# Reshaping a minibinder against a Carboxydothermus redox protein

A lysine stands out at the site on this target, a redox protein from Carboxydothermus. Its side chain offers both a hydrocarbon stem to pack against and a charged tip, and residues of the starting 69-residue minibinder cluster around it.

Target sequence: MAVEKLQNNVEKVAQKAVYNFVEDSYNCAEGIVAAFSEEMGLAAKTYTALAMPFGGGIGSLGHMCGAISGGLMMLGLKGAQKGLKKPEIRELAQKLYKGFEEKFGAVNCHTLTRHDCNDASSAPYDIKNCAPYIQYVVYKVNELLGD

Starting binder: MSSASKQSKAWRKENKERNKIGKKLKKKAKGMSDEEAEALFKREMAKYEPEVRMWLFAVLLQFLKKRNQ

Co-folded model of the target and the binder:
């Protein structure tokens, strides 16, 4: 019951993050931060603004996946609210990053998508293919925080 | 091969498999109302783990968006 309710809640957050990304013109980082902020009852607009520069792998440069960036922001915010200190939060950040890399084989947006916004010869971007990355990050943040 | 390379290969195989599922569902959803397509996808999503469910959810959103333009 309680475990099933927590898993259903994390599914709702992940679905909202994917919806934000696919339907509402949010980048991956924004989509995740907005979804978590709404779940937390926070002013999502304020926290989403912090996530704006991280889309497309940091300003569309194809570097670290925006989903990871959004997850790291939420580890910091939720972790601090739970009383975690910097060393503990740094350890969780390492676990999120390393777990993502182990699962998907890469962390950079252009590697994960095989797309480069600055190279017209690269493969066309298909937005739905980032949904597994968003799902992983949302679930992992909840796992790492004991939620 | 490195551990990252092995996982990338396994993940690519999983990608191919879920692409087949998505194509089958979009084909079945042709001619359905938005509400019928949503019900079909929700029913099929329930059969899969969260990773595949979330990808199928994104497929549905994109499918409806394109045909309602």
């Amino acid at each position: 019951m309680a475990v099933e309710k927590l898993q259903n809640n994390v599914e709702k957050v992940a679905q909202k993050a994917v919806y934000n990304f696919v339907e509402d013109s949010y980048n991956c980082a924004e989509g995740i931060v907005a979804a978590f902020s709404e779940e937390m009852g926070l002013a999502a607009k304020t926290y989403t603004a912090l996530a704006m520069p991280f889309g497309g792998g940091i300003g569309s440069l194809g570097h670290m996946c925006g989903a990871i960036s959004g997850g790291l922001m939420m580890l910091g915010l939720k972790g601090a609210q739970k009383g975690l200190k910097k060393p503990e939060i740094r350890e969780l950040a390492q676990k999120l990053y390393k777990g993502f890399e182990e699962k998907f084989g890469a962390v950079n947006c252009h590697t994960l998508t095989r797309h480069d916004c600055n190279d017209a010869s690269s493969a066309p971007y298909d937005i739905k293919n980032c949904a597994p990355y968003i799902q992983y990050v949302v679930y992992k943040v909840n796992e790492l925080l004991g939620d | 091969m490195s551990s990252a390379s092995k996982q990338s290969k396994a993940w690519r195989k999983e990608n191919k498999e879920r692409n087949k599922i998505g194509k089958k569902l979009k084909k079945k959803a042709k001619g359905m109302s938005d509400e019928e397509a949503e019900a079909l996808f929700k029913r099929e999503m329930a059969k899969y783990e969260p990773e595949v469910r979330m990808w199928l959810f994104a497929v549905l959103l994109q499918f409806l968006k394109k045909r309602n333009q």

That lysine is the target's Lys128. The binder's third helix lies against it and against a target helix bearing Gln15, Val18 and Val22, while the binder's first helix reaches Lys103, Phe104 and Tyr133. All structures and binding outcomes here come from prediction rather than measurement. Each trial makes one change to the template, meaning the best design so far.

## Trial 1: M54K

Swapped into the template, the M54K change severely impairs predicted binding. The binder's Met54, on the third helix, nestles among the target's Ala14, Gln15, Val18 and Gln135. With lysine there, no reliable bound arrangement emerges. The side chains are similar in length, so the likely problem is a charge forced into a sheltered patch.

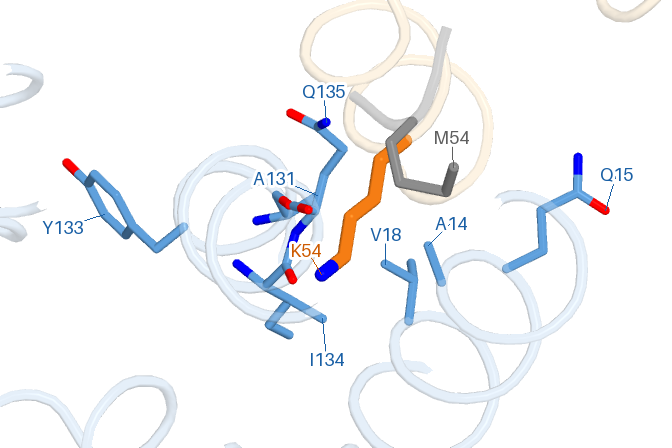
M54K overlaid on the template's pose, with the old side chain in gray, the new in orange, and target residues including Ala14, Gln15, Val18 and Gln135 in blue. Each close-up shows one of several predicted models, with close polar atoms joined by dashes; the text follows the consensus of the predictions, so the two can differ.

## Trial 2: V59H

The V59H variant is assessed next, and its computed binding is weaker than the template's. Like valine, histidine at this third-helix position rests on the target's Lys128. However, the binder's Trp55 loses its contacts with target Lys128 and Asn129, and its Gln62 loses a hydrogen bond to Lys128. The larger ring may unsettle its neighbours.

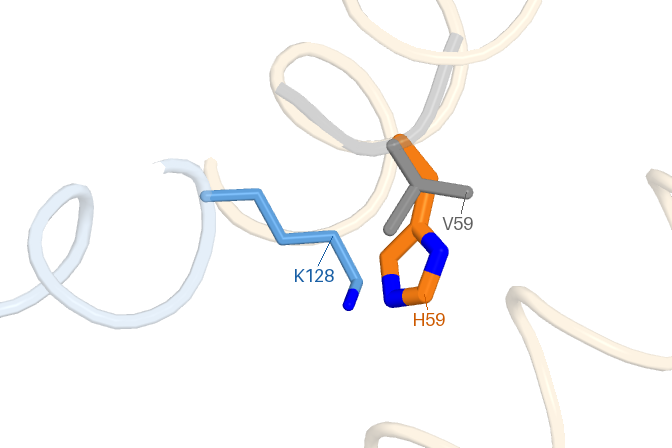
V59H beside the target's Lys128.

## Trial 3: R12E

The binder is modified through R12E, and its predicted affinity holds steady. Arg12, on the first helix, sits near the target's similarly charged Arg114. Glutamate removes that potential repulsion but finds no lasting partner, and the binder's Gln62 loses its hydrogen bond to target Lys128. The template keeps arginine.

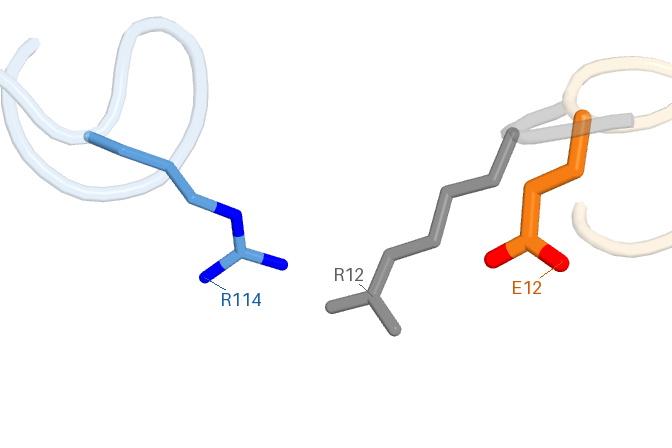
R12E with the target's Arg114.

## Trial 4: F57G

With F57G, the binder is expected to grip the target far worse. The ring of Phe57, on the third helix, covers the target's Gln15 and Val18, and without it the binder cannot be placed with confidence. Glycine removes the packing surface and may also loosen the helix.

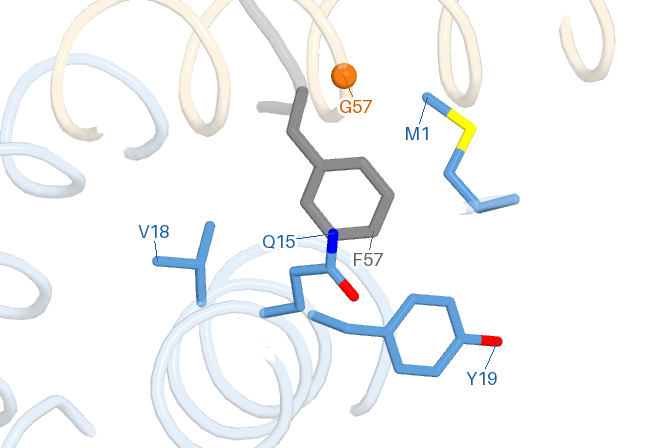
F57G with the target's Gln15, Val18 and Tyr19.

## Trial 5: V59G

V59G leaves modelled affinity about as it is, and is not kept. Glycine only grazes the target's Lys128, where valine packs against it. Hydrogen bonds to target Lys128 and Asn129 disappear, while contacts with Gly105, Arg114 and Gln135 appear. Valine's packing seems dispensable, or at least easy to offset.

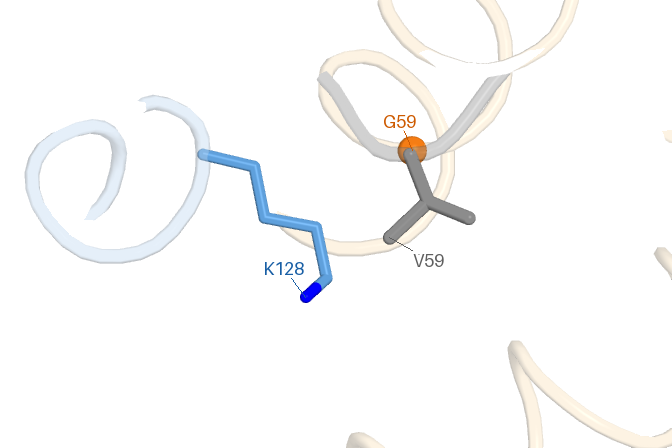
V59G next to the target's Lys128.

## Trial 6: R18T

Per the model, R18T probably lowers affinity. Arg18, on the first helix, just brushes the target's Pro132, and threonine makes no persistent contact. Elsewhere, the binder's Trp55 loses its hydrogen bond to target Asn129, and its Pro50 trades target Tyr139 for Gln135. These shifts do not clearly explain the decline.

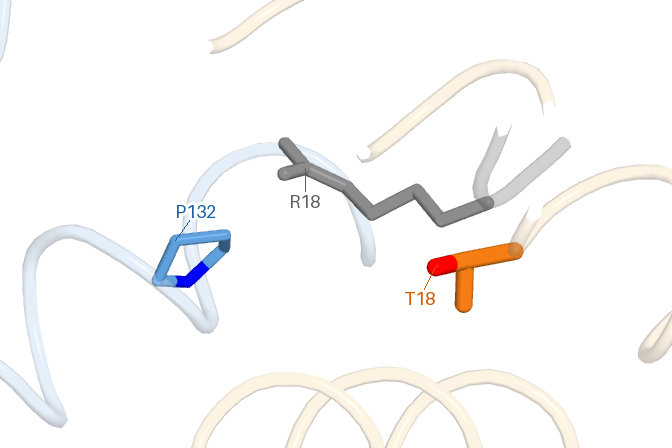
R18T with the target's Pro132.

## Trial 7: W55Y

Introduced into the template, W55Y boosts predicted binding and is carried forward. Tyrosine preserves tryptophan's packing from the third helix onto the target's Lys128 and Pro132, although the hydrogen bond to Asn129 is lost. A smaller aromatic ring may fit more comfortably, but no new contact accounts for the gain.

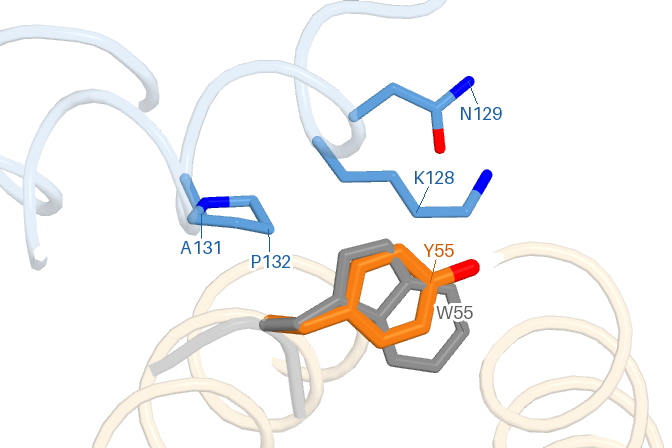
W55Y among the target's Lys128, Asn129, Ala131 and Pro132.

## Trial 8: R12L

The R12L variant's computed binding is on par with that of the template, which now carries Tyr55. Leucine removes the positive charge near the target's Arg114 and makes no stable contact of its own. Since neither reversing nor removing the charge helps, the repulsion probably costs little. Arginine stays.

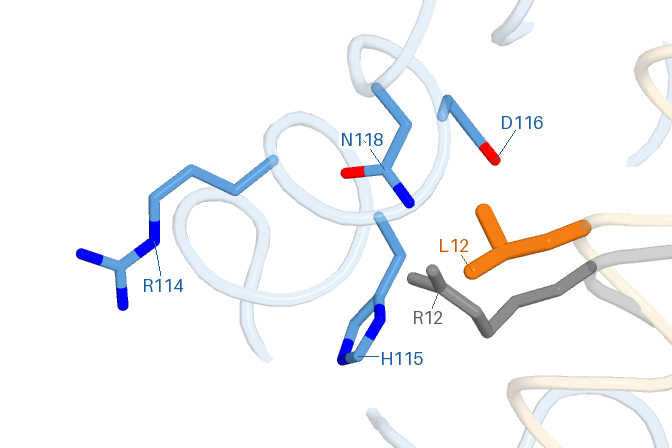
R12L with the target's Arg114, His115, Asp116 and Asn118.

## Trial 9: L61E

When the binder is modified through L61E, its predicted affinity falls sharply. Leu61, on the third helix, lies against the target's Tyr19, Val22 and Glu23, whereas the glutamate variant finds no convincing docked position. It probably suffers both from lost hydrophobic packing and from bringing a negative charge near Glu23.

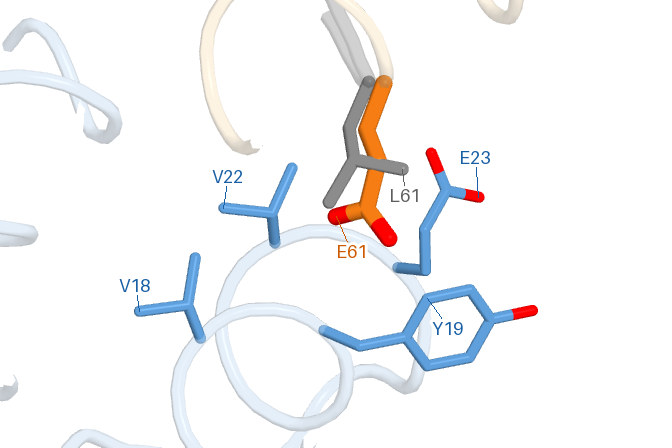
L61E overlaid on the template's pose, with the target's Val18, Tyr19, Val22 and Glu23.

## Trial 10: E14N

With E14N, the modelled grip on the target is about the same. Glu14, on the first helix, only skims the target's Lys103, and asparagine has no regular partner. The binder's Arg18 gains a hydrogen bond to target Asn129. So marginal a meeting of opposite charges seems to matter little, and the template is unchanged.

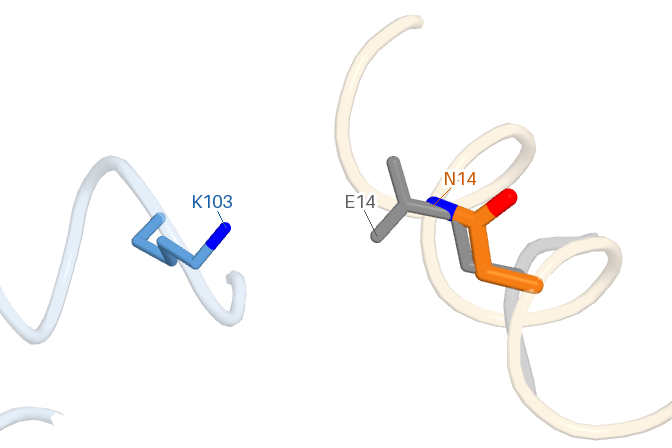
E14N with the target's Lys103.

## Trial 11: A58K

A58K greatly weakens predicted affinity. Ala58, on the third helix, sets its methyl group against the target's Lys128, and the lysine variant yields no dependable complex. A long, positive side chain probably lacks room here and may also repel Lys128. An alanine at an interface does not always signal spare space.

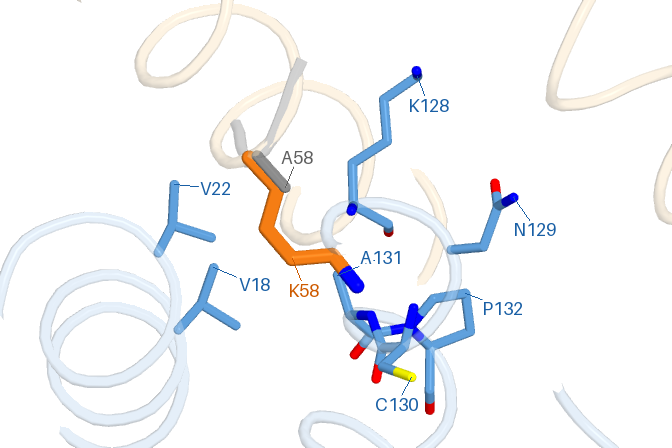
A58K overlaid on the template's pose, with target residues including Val18, Val22, Lys128 and Ala131.

## Trial 12: Y55R

According to the model, Y55R lowers affinity by a wide margin. The binder's Tyr55 rests on the target's Lys128 and Pro132, but with arginine the binding geometry becomes uncertain. Tryptophan and tyrosine both pack here, which suggests that this surface suits an aromatic ring and resists another positive charge.

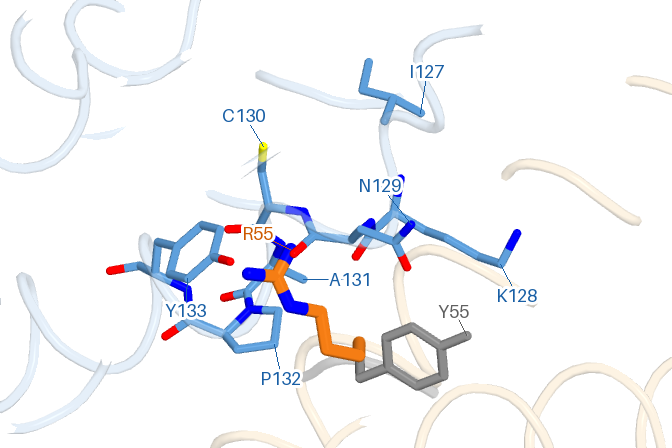
Y55R overlaid on the template's pose, with target residues including Lys128, Asn129 and Pro132.

## Trial 13: P50Y

Placed in the template, P50Y impairs computed binding. Tyrosine touches the same target residues as this third-helix proline, Gln135 and Tyr139. Elsewhere the binder gains contacts with target Asn129 and Ala131, but loses Met54's packing on target Glu11 and Gln62's hydrogen bond to target Asp126. The bulky ring may shift the helix unfavorably.

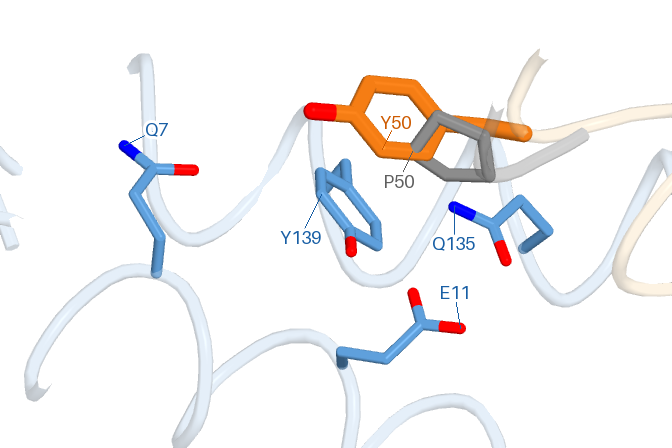
P50Y with the target's Gln7, Glu11, Gln135 and Tyr139.

## Trial 14: L40F

For the L40F variant, predicted binding is stronger than the template's, so it joins W55Y. Position 40 lies on the second helix, where neither leucine nor phenylalanine keeps contact with the target. The binder's Gln7 gains packing against target Lys103. The larger ring might adjust the binder's own fold, but the contacts leave the cause open.

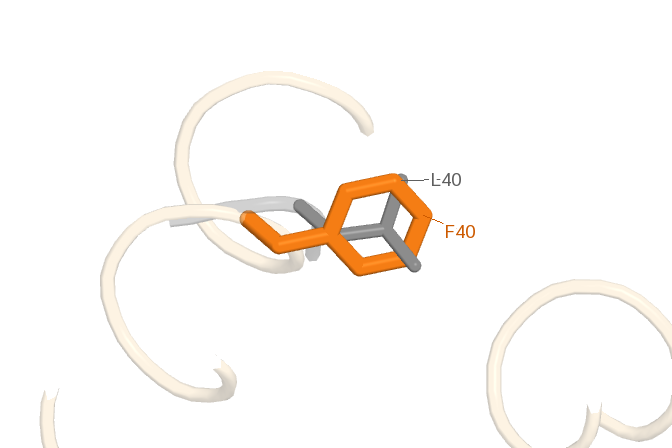
L40F, with no target residue near enough to be drawn.

## Trial 15: Q7G

Modified through Q7G, the binder sees its expected affinity fall. Its Gln7, on the first helix, hydrogen-bonds to the backbone of the target's Lys103 and leans on Lys103 and Gly105. Glycine retains only glancing contact there, so glutamine's reach and polar tip probably help secure this edge of the interface.

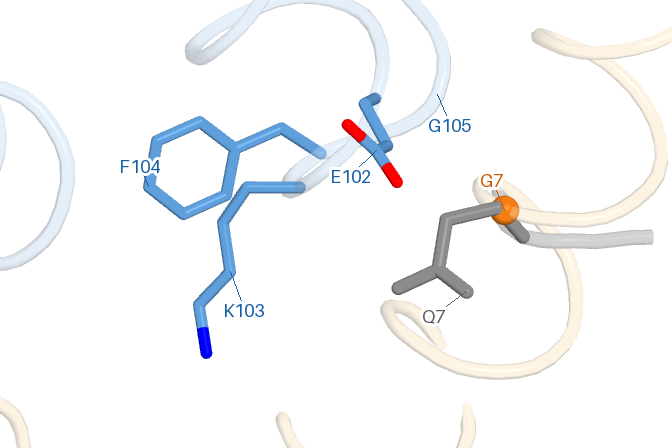
Q7G with the target's Glu102, Lys103, Phe104 and Gly105.

## Trial 16: F57K

With F57K, the binder is predicted to hold the target far less well. Lysine still meets the target's Gln15 but gives up phenylalanine's contact with Val18. Among other shifts, the salt bridge from binder Arg53 to target Glu11 breaks. Together with F57G, this points to a need for hydrophobic cover over Val18.

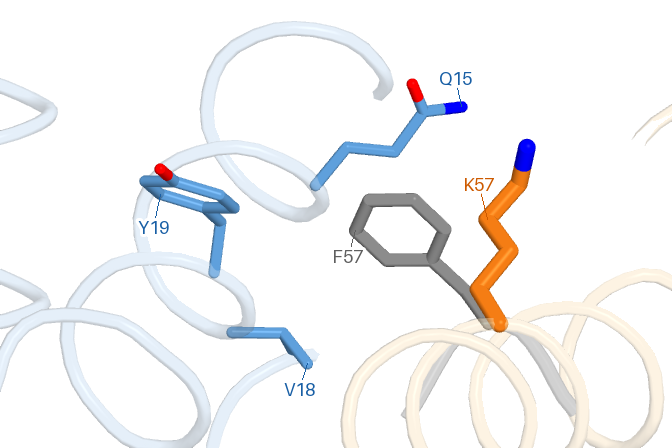
F57K with the target's Gln15, Val18 and Tyr19.

## Trial 17: V59D

V59D weakens modelled affinity. Aspartate keeps valine's packing on the target's Lys128 and adds a salt bridge to it, while the binder's Tyr55 gains contacts with target Asn129. Yet binder Gln7 loses its packing on target Lys103, and binder Trp11 its hydrogen bond to target Tyr133. As with histidine, a polar group here may disturb more than it contributes.

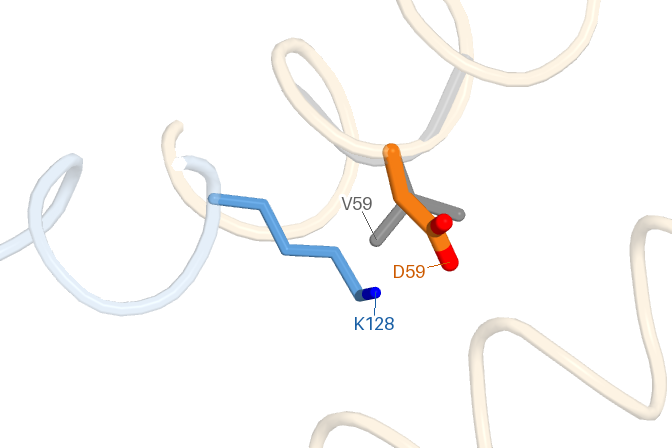
V59D beside the target's Lys128.

## Trial 18: N15L

Per the model, N15L probably boosts affinity, and it enters the template. Asn15, on the first helix, hardly reaches the target's Tyr133, whereas leucine settles against Asn129. The binder's Tyr55 also gains packing and a hydrogen bond there, although some contacts with target Glu11, Glu23 and Tyr139 lapse. Leucine may help by tightening this patch and by favoring a helix more than asparagine does.

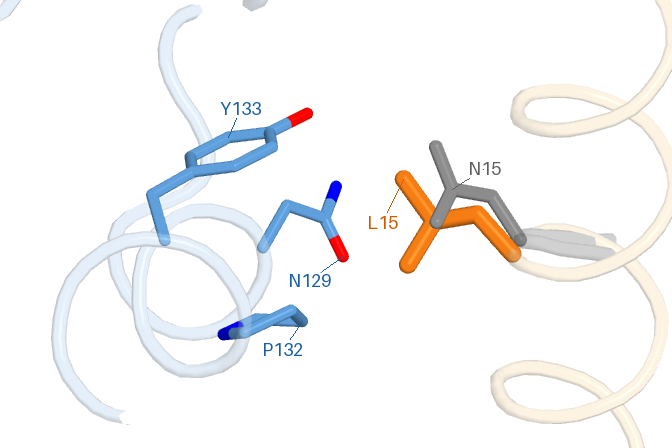
N15L with the target's Asn129, Pro132 and Tyr133.

## Trial 19: P50K

Swapped into the template, P50K makes no clear difference to predicted binding and is not adopted. Lysine keeps proline's backbone hydrogen bond to the target's Gln135 and adds packing on Tyr139. Binder Arg53 regains its salt bridge with target Glu11, while binder Lys65 loses a hydrogen bond to the backbone of target Glu23. A flexible chain may be easier to accommodate here than tyrosine's ring.

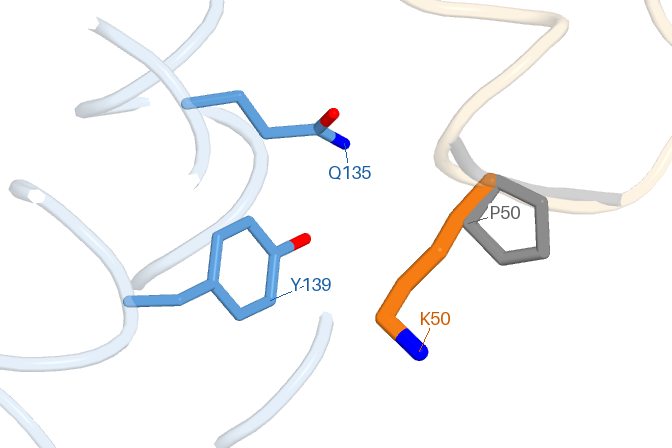
P50K with the target's Gln135 and Tyr139.

## What this target wants from a binder

The best design overall is N15L/L40F/W55Y, which is predicted to bind far better than the starting design and has a confidently modelled interface.

Final binder: MSSASKQSKAWRKELKERNKIGKKLKKKAKGMSDEEAEAFFKREMAKYEPEVRMYLFAVLLQFLKKRNQ

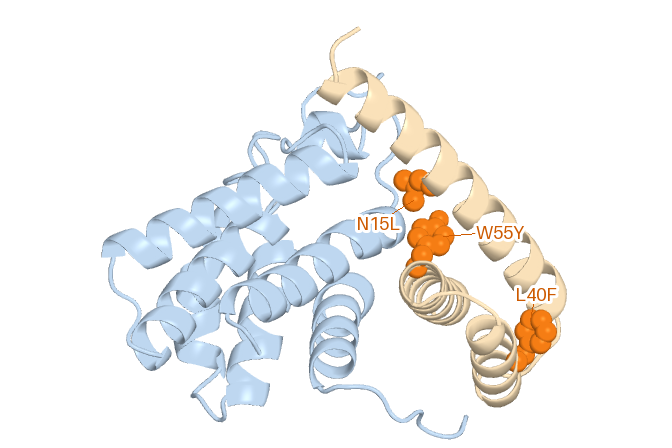
The whole final complex, with the target in pale blue, the binder in pale orange and the N15L/L40F/W55Y side chains as orange spheres.

The predictions favor a largely hydrophobic face on the binder's third helix. Met54 and Phe57 cover the target's Gln15 and Val18, while Leu61 covers its Tyr19 and Val22. Against target Lys128, the binder does best with small Ala58 and an aromatic ring at position 55, preferably tyrosine. Avoid charge at these positions, since every charged replacement tried sharply reduces predicted binding, as does removing Phe57's ring.

Around that core, the predictions favor binder Gln7 for reaching the target backbone, Leu15 for packing on target Asn129, and Phe40 away from the interface. Arginine fares better than threonine at binder position 18, for unclear reasons. Binder positions 12 and 14 tolerate the changes tried without benefit. Position 50 accepts proline or lysine, and position 59 valine or glycine. Avoid tyrosine at 50 and histidine or aspartate at 59, even though aspartate offers a salt bridge to the target's Lys128.